# Minibinder design against a Geodermatophilaceae anti-sigma factor antagonist

The target is an anti-sigma factor antagonist from Geodermatophilaceae, and the sequence used here may be one domain of the protein.

Target sequence: MTVGEPDTAGDLRVAVSGVLDNYSNPRLPRQLLTALGDAPARLTVDLDDVDFFGSAGITALVEVSKAADAAGKQLRIVATHRVVTGPLEVTGLLDRLRVNEG

The binder is a helical miniprotein of 66 residues, starting from this sequence: NENIFKKFIDILFDDDPDAKDLKELYDEVKEELKEAEDSDDDDEEKARLKFMIEVLEDRIKRIENA

The two are predicted to dock like this:
Amino acid sequence: MTVGEPDTAGDLRVAVSGVLDNYSNPRLPRQLLTALGDAPARLTVDLDDVDFFGSAGITALVEVSKAADAAGKQLRIVATHRVVTGPLEVTGLLDRLRVNEG
Amino acid sequence: NENIFKKFIDILFDDDPDAKDLKELYDEVKEELKEAEDSDDDDEEKARLKFMIEVLEDRIKRIENA
């Protein structure tokens, strides 16, 4: 996970890469929550370098979304590859998490 | 027939889910998958149910190990 610097609008961008499962990236939920805490107004999560997106990825996005709502911060999720959009579409989360909006 | 998909989305975003409710939904989804397999239903529906099972198992584990 690569963390950028907040821009002038208060958007902090993080890029996630590799295999998102409980064995390869068990710390992802905590890492995203930490990044959300550092984001002044919005956290942008870029998933375009992700190679596998399973149930652990679902859990991480749901947890960070709930935390963003609680903190009054916006969450933006960027995903253009089917390896990520497929699982999100199947579970109905593309619309629920407003993926690629904003 | 209940809308298990709606229940799944609702419980994922619940702030304090009851382990009993998670296990109950897990059992419902497993039964639905068994019926879909027995009926030779749509491969997409079976894949969706299997993925829902994986997510629910992960959530139950986290609560039981907390």
């Amino acid at each position: 996970m690569t963390v950028g610097e907040p821009d002038t609008a208060g958007d902090l961008r993080v890029a996630v890469s590799g295999v998102l499962d409980n064995y390869s990236n068990p710390r992802l939920p905590r890492q995203l929550l930490t990044a959300l805490g550092d984001a002044p107004a919005r956290l942008t999560v870029d998933l375009d370098d992700v190679d596998f997106f399973g149930s652990a990825g679902i859990t991480a996005l749901v947890e960070v979304s709930k935390a963003a709502d609680a903190a009054g911060k916006q969450l933006r999720i960027v995903a253009t590859h089917r390896v990520v959009t497929g699982p999100l579409e199947v579970t109905g989360l593309l619309d629920r998490l407003r993926v690629n909006e904003g | 027939n209940e809308n298990i998909f709606k229940k799944f989305i609702d419980i994922l975003f619940d702030d304090d889910p009851d382990a009993k409710d998670l296990k109950e939904l897990y059992d419902e989804v497993k039964e639905e998958l068994k019926e879909a397999e027995d009926s030779d239903d749509d491969d997409e529906e079976k894949a969706r149910l299997k993925f829902m099972i994986e997510v629910l198992e992960d959530r139950i584990k986290r609560i039981e190990n907390a």

The site is mostly helical and spans two stretches of the target, Gly54 to Lys66 and Pro87 to Leu97. It offers nonpolar side chains (Ile58, Val62, Leu93, Leu97), hydroxyl groups (Ser55, Thr59, Thr91) and charges (Glu63, Lys66, Arg96). The binder faces it with helices 1 and 3 and the loop after helix 1.

All structures and effects described here come from computational prediction, and none is measured. Each trial edits the best design so far, called the incumbent, and is compared with it. Edits always refer to binder residues.

## Trial 1: Asp15→Ala

Asp15 lies in the loop after helix 1 and only grazes target Lys66. Predicted affinity is essentially unchanged, so the starting design remains the incumbent. Alanine is just as peripheral, although binder Leu12 gains a backbone hydrogen bond to Lys66 and binder Arg59 meets target Thr59. The acid appears to contribute little.

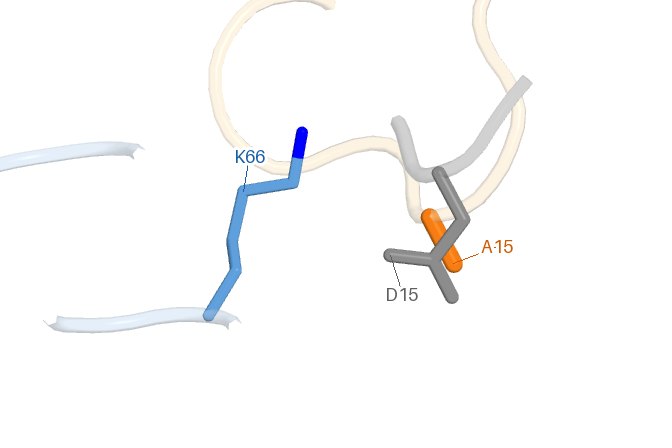
Asp15→Ala beside target Lys66, with the old side chain in gray, the new one in orange and target residues in blue. In every panel, a dashed line is a polar contact in that particular model; the description keeps to bonds found in a majority of the models.

## Trial 2: Asp58→Asn

Asp58, on helix 3, hydrogen-bonds to target Asn22 and Thr59. Predicted affinity decreases, and the edit is dropped. The variant cannot be placed reliably on the target, so its contacts are unknown. An amide keeps aspartate's shape but loses the charge, which may matter with the neighbors it has in the starting design.

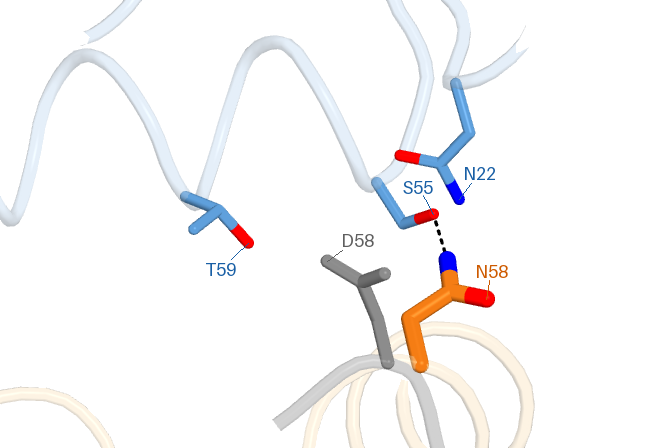
Asp58→Asn with target Asn22, Ser55 and Thr59.

## Trial 3: Arg59→Phe

Arg59, on helix 3, holds its positive charge close to that of target Lys66. With phenylalanine, predicted affinity increases, giving a new incumbent. The ring rests against target Thr59 and Val62, so the edit probably both relieves repulsion and covers nonpolar surface.

Other contacts shift too. Binder Asp58 trades target Thr59 for Ser55, and binder Arg62 loses its hydrogen bond to target Asn22. On helix 1, Ile9 reaches target Gly92 and Leu12 gains a backbone hydrogen bond to target Lys66.

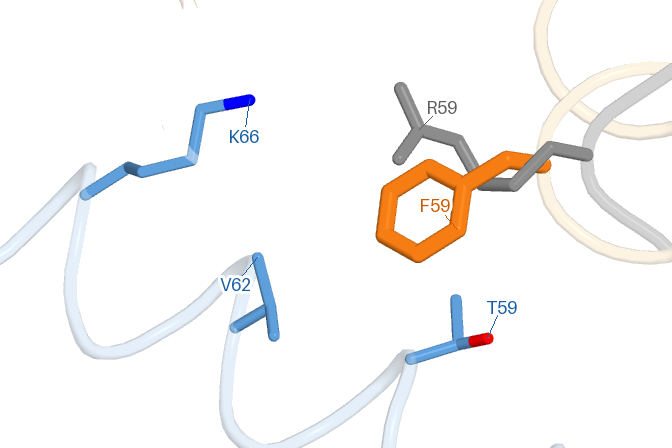
Arg59→Phe with target Thr59, Val62 and Lys66.

## Trial 4: Phe51→Leu

Phe51, on helix 3, sits among target Gly54, Ser55, Ile58, Pro87 and Thr91. The leucine variant has higher predicted affinity and becomes the incumbent. Leu51 keeps these partners apart from Gly54. A smaller, more flexible hydrophobic group may fit the space more easily than a rigid ring.

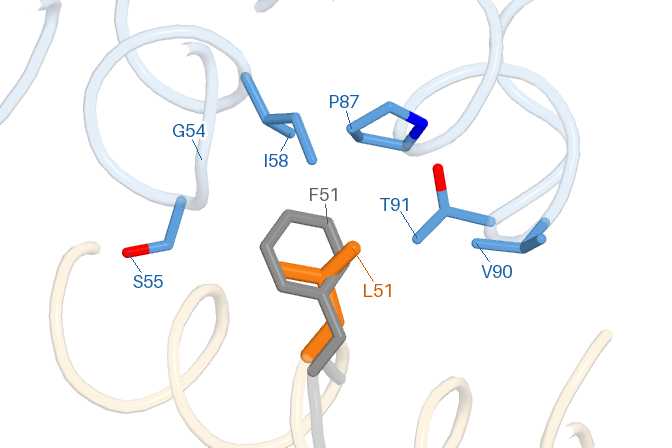
Phe51→Leu among target Gly54, Ser55, Ile58, Pro87, Val90 and Thr91.

## Trial 5: Phe13→Asn

Phe13, at the end of helix 1, lies against target Val62, Leu93, Arg96 and Leu97. Predicted affinity decreases sharply, and the incumbent stands. No dependable bound arrangement emerges. A short polar side chain is probably a poor cover for this largely hydrophobic patch.

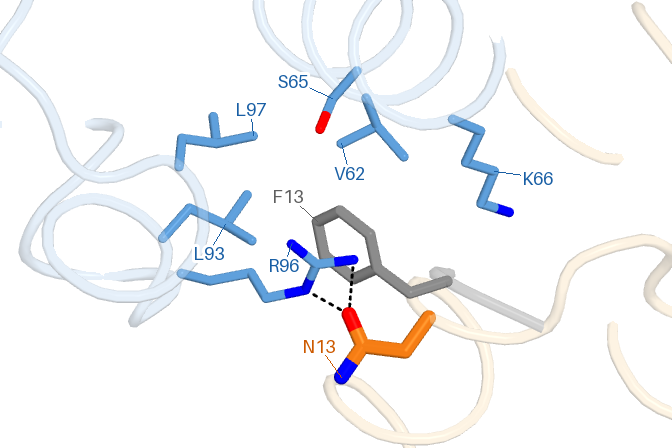
Phe13→Asn with target Val62, Lys66, Leu93, Arg96 and Leu97.

## Trial 6: Asp14→Asn

Loop residue Asp14 makes a backbone hydrogen bond with target Lys66. The edit leaves predicted affinity about level and is not kept. Asn14 makes the same bond, and binder Leu51 regains target Gly54. A backbone interaction would not need the side chain's charge, which may explain the tolerance.

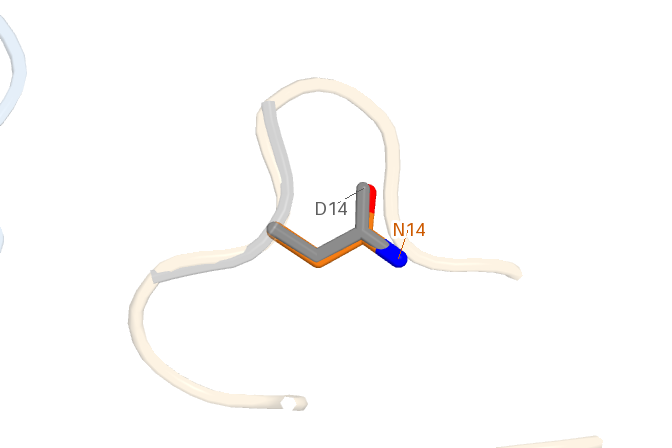
Asp14→Asn, with no target residue near enough to be drawn.

## Trial 7: Glu54→Ser

Glu54, on helix 3, brushes target Ser55. Predicted affinity holds steady, and the incumbent keeps its glutamate. Serine is equally marginal, while binder Leu51 again picks up target Gly54. In this design, position 54 seems too peripheral for length or charge to matter much.

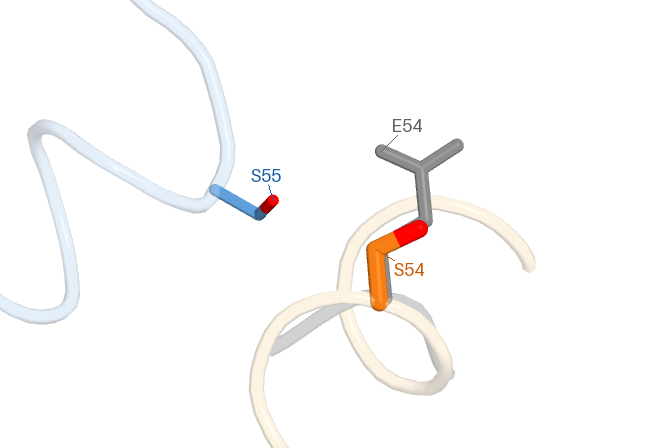
Glu54→Ser beside target Ser55.

## Trial 8: Phe5→Leu

Phe5, early in helix 1, contacts target Thr91 and Gly92. Predicted affinity increases, and Leu5 is carried forward. It keeps Thr91 but leaves Gly92, and binder Leu51 touches target Gly54. That last contact also appears in trials 6 and 7, so it is unlikely to explain the gain. Less bulk may simply let helix 1 settle more comfortably.

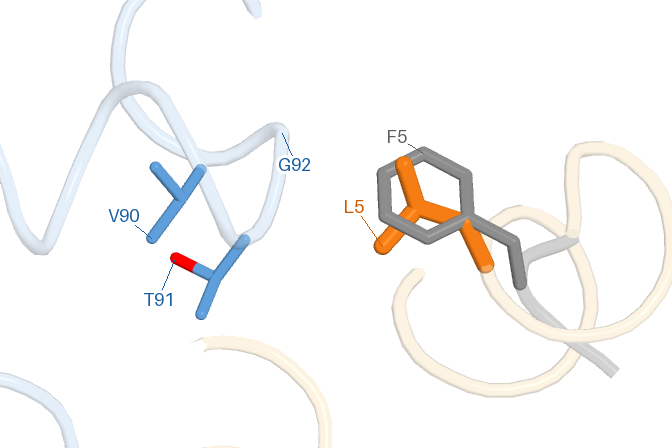
Phe5→Leu with target Val90, Thr91 and Gly92.

## Trial 9: Phe13→Leu + Asp42→Ser + Asp58→Asn

In the incumbent, Phe13 covers target Val62, Lys66, Leu93, Arg96 and Leu97. Loop residue Asp42 has no lasting target contact, and Asp58 hydrogen-bonds to target Asn22 and Ser55. Together the edits leave predicted affinity about the same, and none is adopted.

Leu13 retains only Arg96, and Ser42 stays off the interface. Asn58 hydrogen-bonds to target Ser55 and Thr59 and packs against the latter. Binder Glu54 also bonds to Ser55, and binder Phe59 reaches target Glu63. Gains on helix 3 may offset losses on helix 1, but the effects cannot be separated.

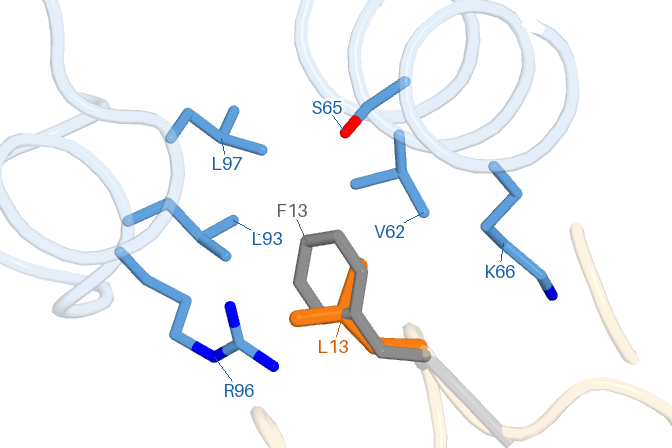
Phe13→Leu with target Val62, Lys66, Leu93, Arg96 and Leu97.

## Trial 10: Glu44→Arg

Glu44, on helix 3, lightly touches target Val90. Reversing its charge has no clear effect on predicted affinity, so the incumbent is retained. Arg44 finds no consistent partner, as would be expected of a mostly solvent-exposed position.

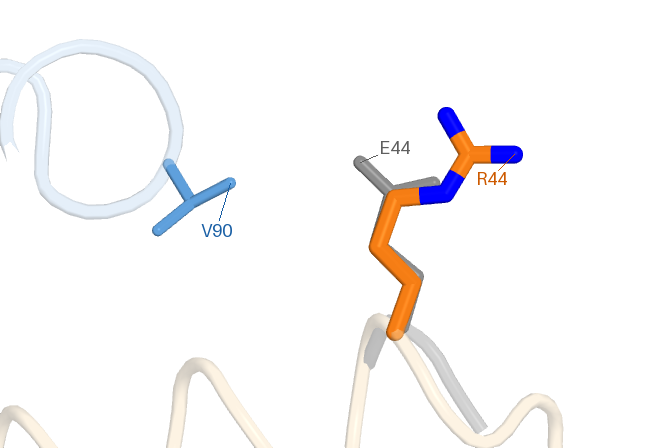
Glu44→Arg near target Val90.

## Trial 11: Leu51→His

Leu51 nestles against target Gly54, Ser55, Ile58, Pro87 and Thr91. Predicted affinity is lower with histidine, and leucine stays. His51 holds Pro87 and Thr91 but loses the others. Taken with trial 4, this suggests that the spot suits an aliphatic side chain better than either ring, and histidine's polarity may add a cost on burial.

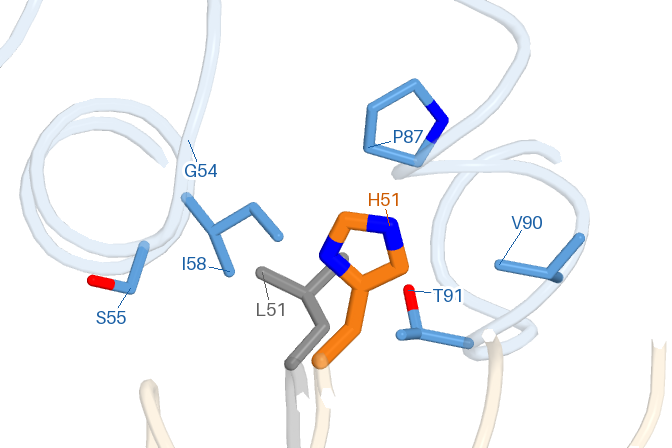
Leu51→His among target Gly54, Ser55, Ile58, Pro87, Val90 and Thr91.

## Trial 12: Phe8→Leu

Phe8, on helix 1, leans on target Thr91. Predicted affinity decreases, and the edit is discarded. Leu8 makes no persistent contact with the target. The swap that helps at positions 5 and 51 apparently leaves this side chain too short to reach.

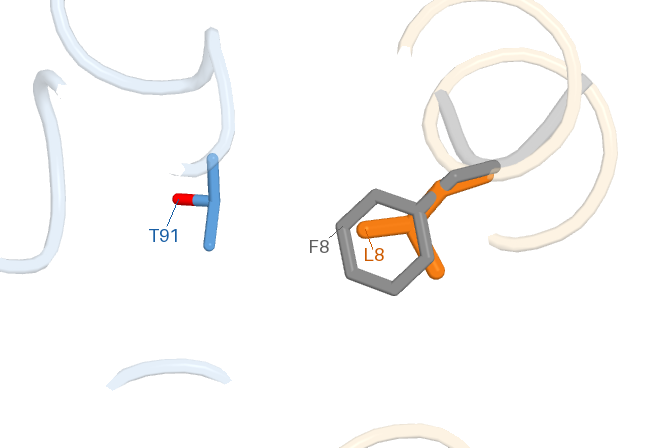
Phe8→Leu beside target Thr91.

## Trial 13: Asp14→Pro

Asp14 still links to target Lys66 through a backbone hydrogen bond. The proline variant has lower predicted affinity and is set aside. The bond survives, so the contacts do not explain the loss. Unlike the tolerated asparagine, proline restricts the backbone and may strain the exit from helix 1.

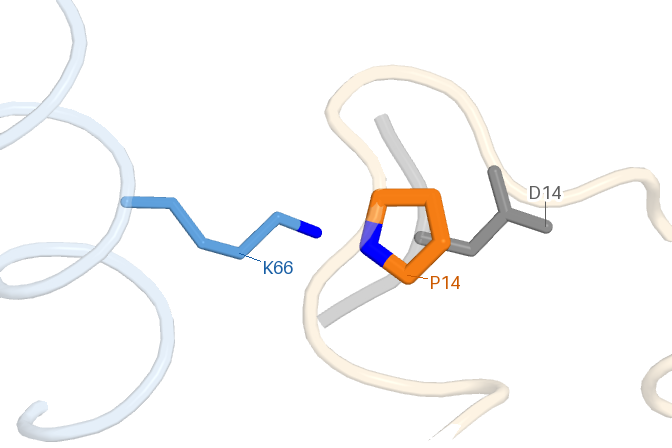
Asp14→Pro near target Lys66.

## Trial 14: Ile9→Val + Asp18→Thr + Asp58→Asn

Ile9, on helix 1, contacts target Gly92, Leu93 and Arg96. Loop residue Asp18 is off the interface, and Asp58 hydrogen-bonds to target Asn22 and Ser55. Predicted affinity increases, and all three edits enter the incumbent.

Val9 keeps the same partners, and Thr18 remains out of contact. Asn58 hydrogen-bonds to and packs against target Thr59. Binder Leu12 gains target Leu93, binder Glu54 bonds to target Ser55, and binder Phe59 meets target Glu63. No single edit can take the credit. The helix 3 changes echo trial 9, and the contrast with trial 2 suggests that Asn58's effect depends on the surrounding sequence.

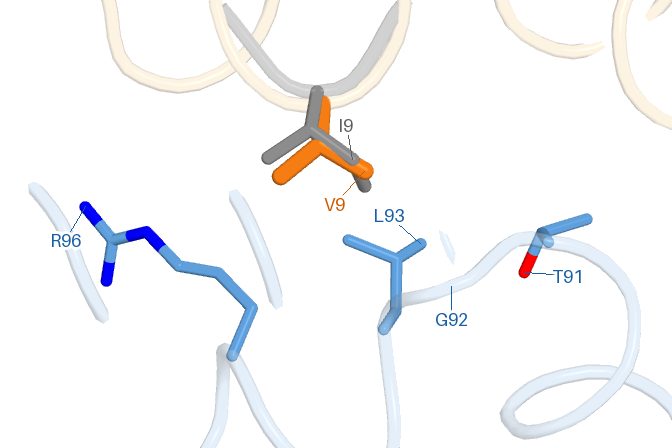
Ile9→Val with target Thr91, Gly92, Leu93 and Arg96.

## Trial 15: Arg62→Ile

Arg62, late in helix 3, now lies against target Glu63 and forms a salt bridge with it. Predicted affinity is higher with isoleucine, which joins the incumbent. Ile62 only skims target Thr59 and Glu63, so the contacts do not account for the gain. An exposed salt bridge may be worth little once the cost of desolvating and immobilizing arginine is paid.

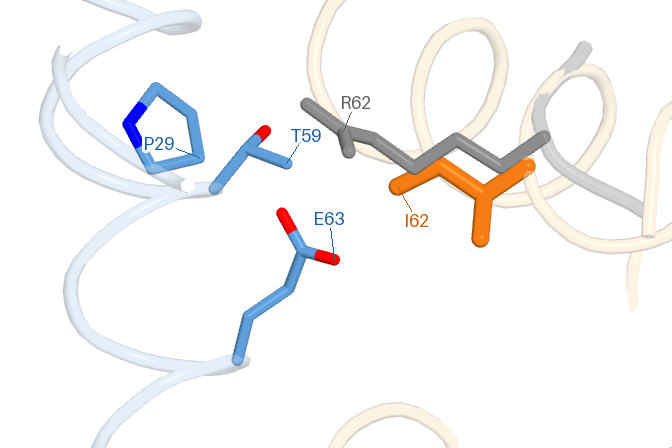
Arg62→Ile with target Pro29, Thr59 and Glu63.

## Trial 16: Phe13→Leu + Glu44→Arg + Ala47→Phe

Phe13 spans target Val62, Lys66, Leu93, Arg96 and Leu97, while Glu44 and Ala47 on helix 3 have no regular target partners. Predicted affinity shows little change, and the incumbent stays.

Leu13 keeps all but Lys66, and both Arg44 and Phe47 reach target Val90. Binder Asp10 and Asp14 form salt bridges with target Arg96, and the backbone bond to Lys66 passes from binder Asp14 to Asp15. Binder Leu12 loses target Val62 and Leu93. These gains and losses may roughly cancel.

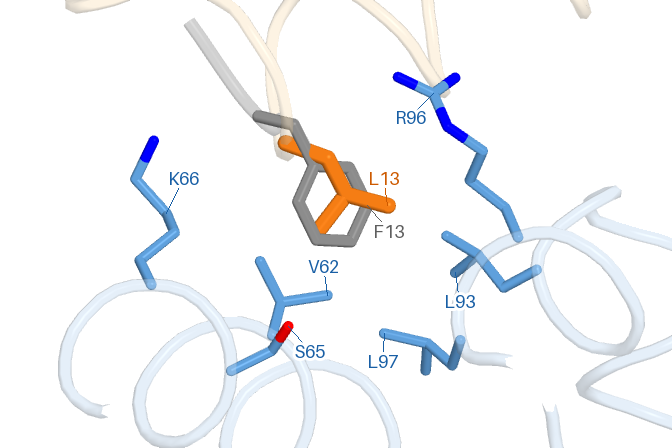
Phe13→Leu with target Val62, Ser65, Lys66, Leu93, Arg96 and Leu97.

## Trial 17: Phe13→Leu

This edit is now made alone, replacing the ring that covers target Val62, Lys66, Leu93, Arg96 and Leu97. Predicted affinity is again about the same, and Phe13 is retained. The helix 1 and loop rearrangements of trial 16 recur, so they follow from Leu13, and the extra contacts with target Val90 seem to have added little. Unlike asparagine, leucine is apparently hydrophobic enough for this patch.

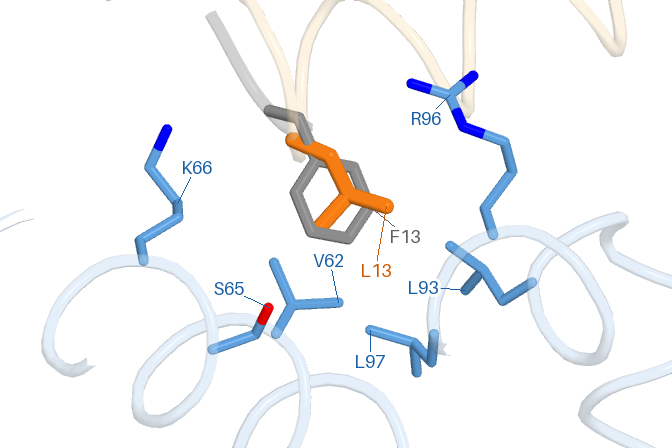
Phe13→Leu as a lone edit, with target Val62, Lys66, Leu93, Arg96 and Leu97.

## Final design

The best design overall comes from trial 15 and carries Phe5→Leu + Ile9→Val + Asp18→Thr + Phe51→Leu + Asp58→Asn + Arg59→Phe + Arg62→Ile. Its predicted affinity is far higher than the starting design's, and its interface is modelled with confidence.

Final sequence: NENILKKFVDILFDDDPTAKDLKELYDEVKEELKEAEDSDDDDEEKARLKLMIEVLENFIKIIENA

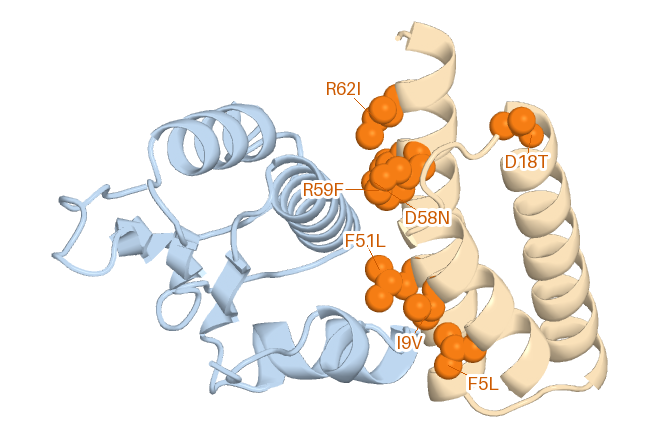
The final complex, with the target in pale blue, the binder in pale orange and side chains that differ from the start as orange spheres.

## What the target wants from a binder

The predictions favor a mostly hydrophobic face built from two helices. On helix 1, position 13 needs a sizeable nonpolar side chain, phenylalanine or leucine, over target Val62, Leu93 and Leu97, with Val9 and Leu12 alongside. Against target Thr91, leucine is preferred at position 5 and the longer reach of phenylalanine at position 8.

On helix 3, the predictions favor leucine at 51, beside Val55 and against target Ile58, and phenylalanine at 59, over target Thr59 and Val62. Position 58 hydrogen-bonds near target Ser55 and Thr59, though the choice between aspartate and asparagine depends on context. Isoleucine is preferred to arginine at 62.

The predictions argue against a small polar residue at 13, histidine at 51, proline at 14 and arginine at 59, next to target Lys66. Removing or reversing the charge at binder positions 14, 15, 44 and 54 otherwise makes little predicted difference.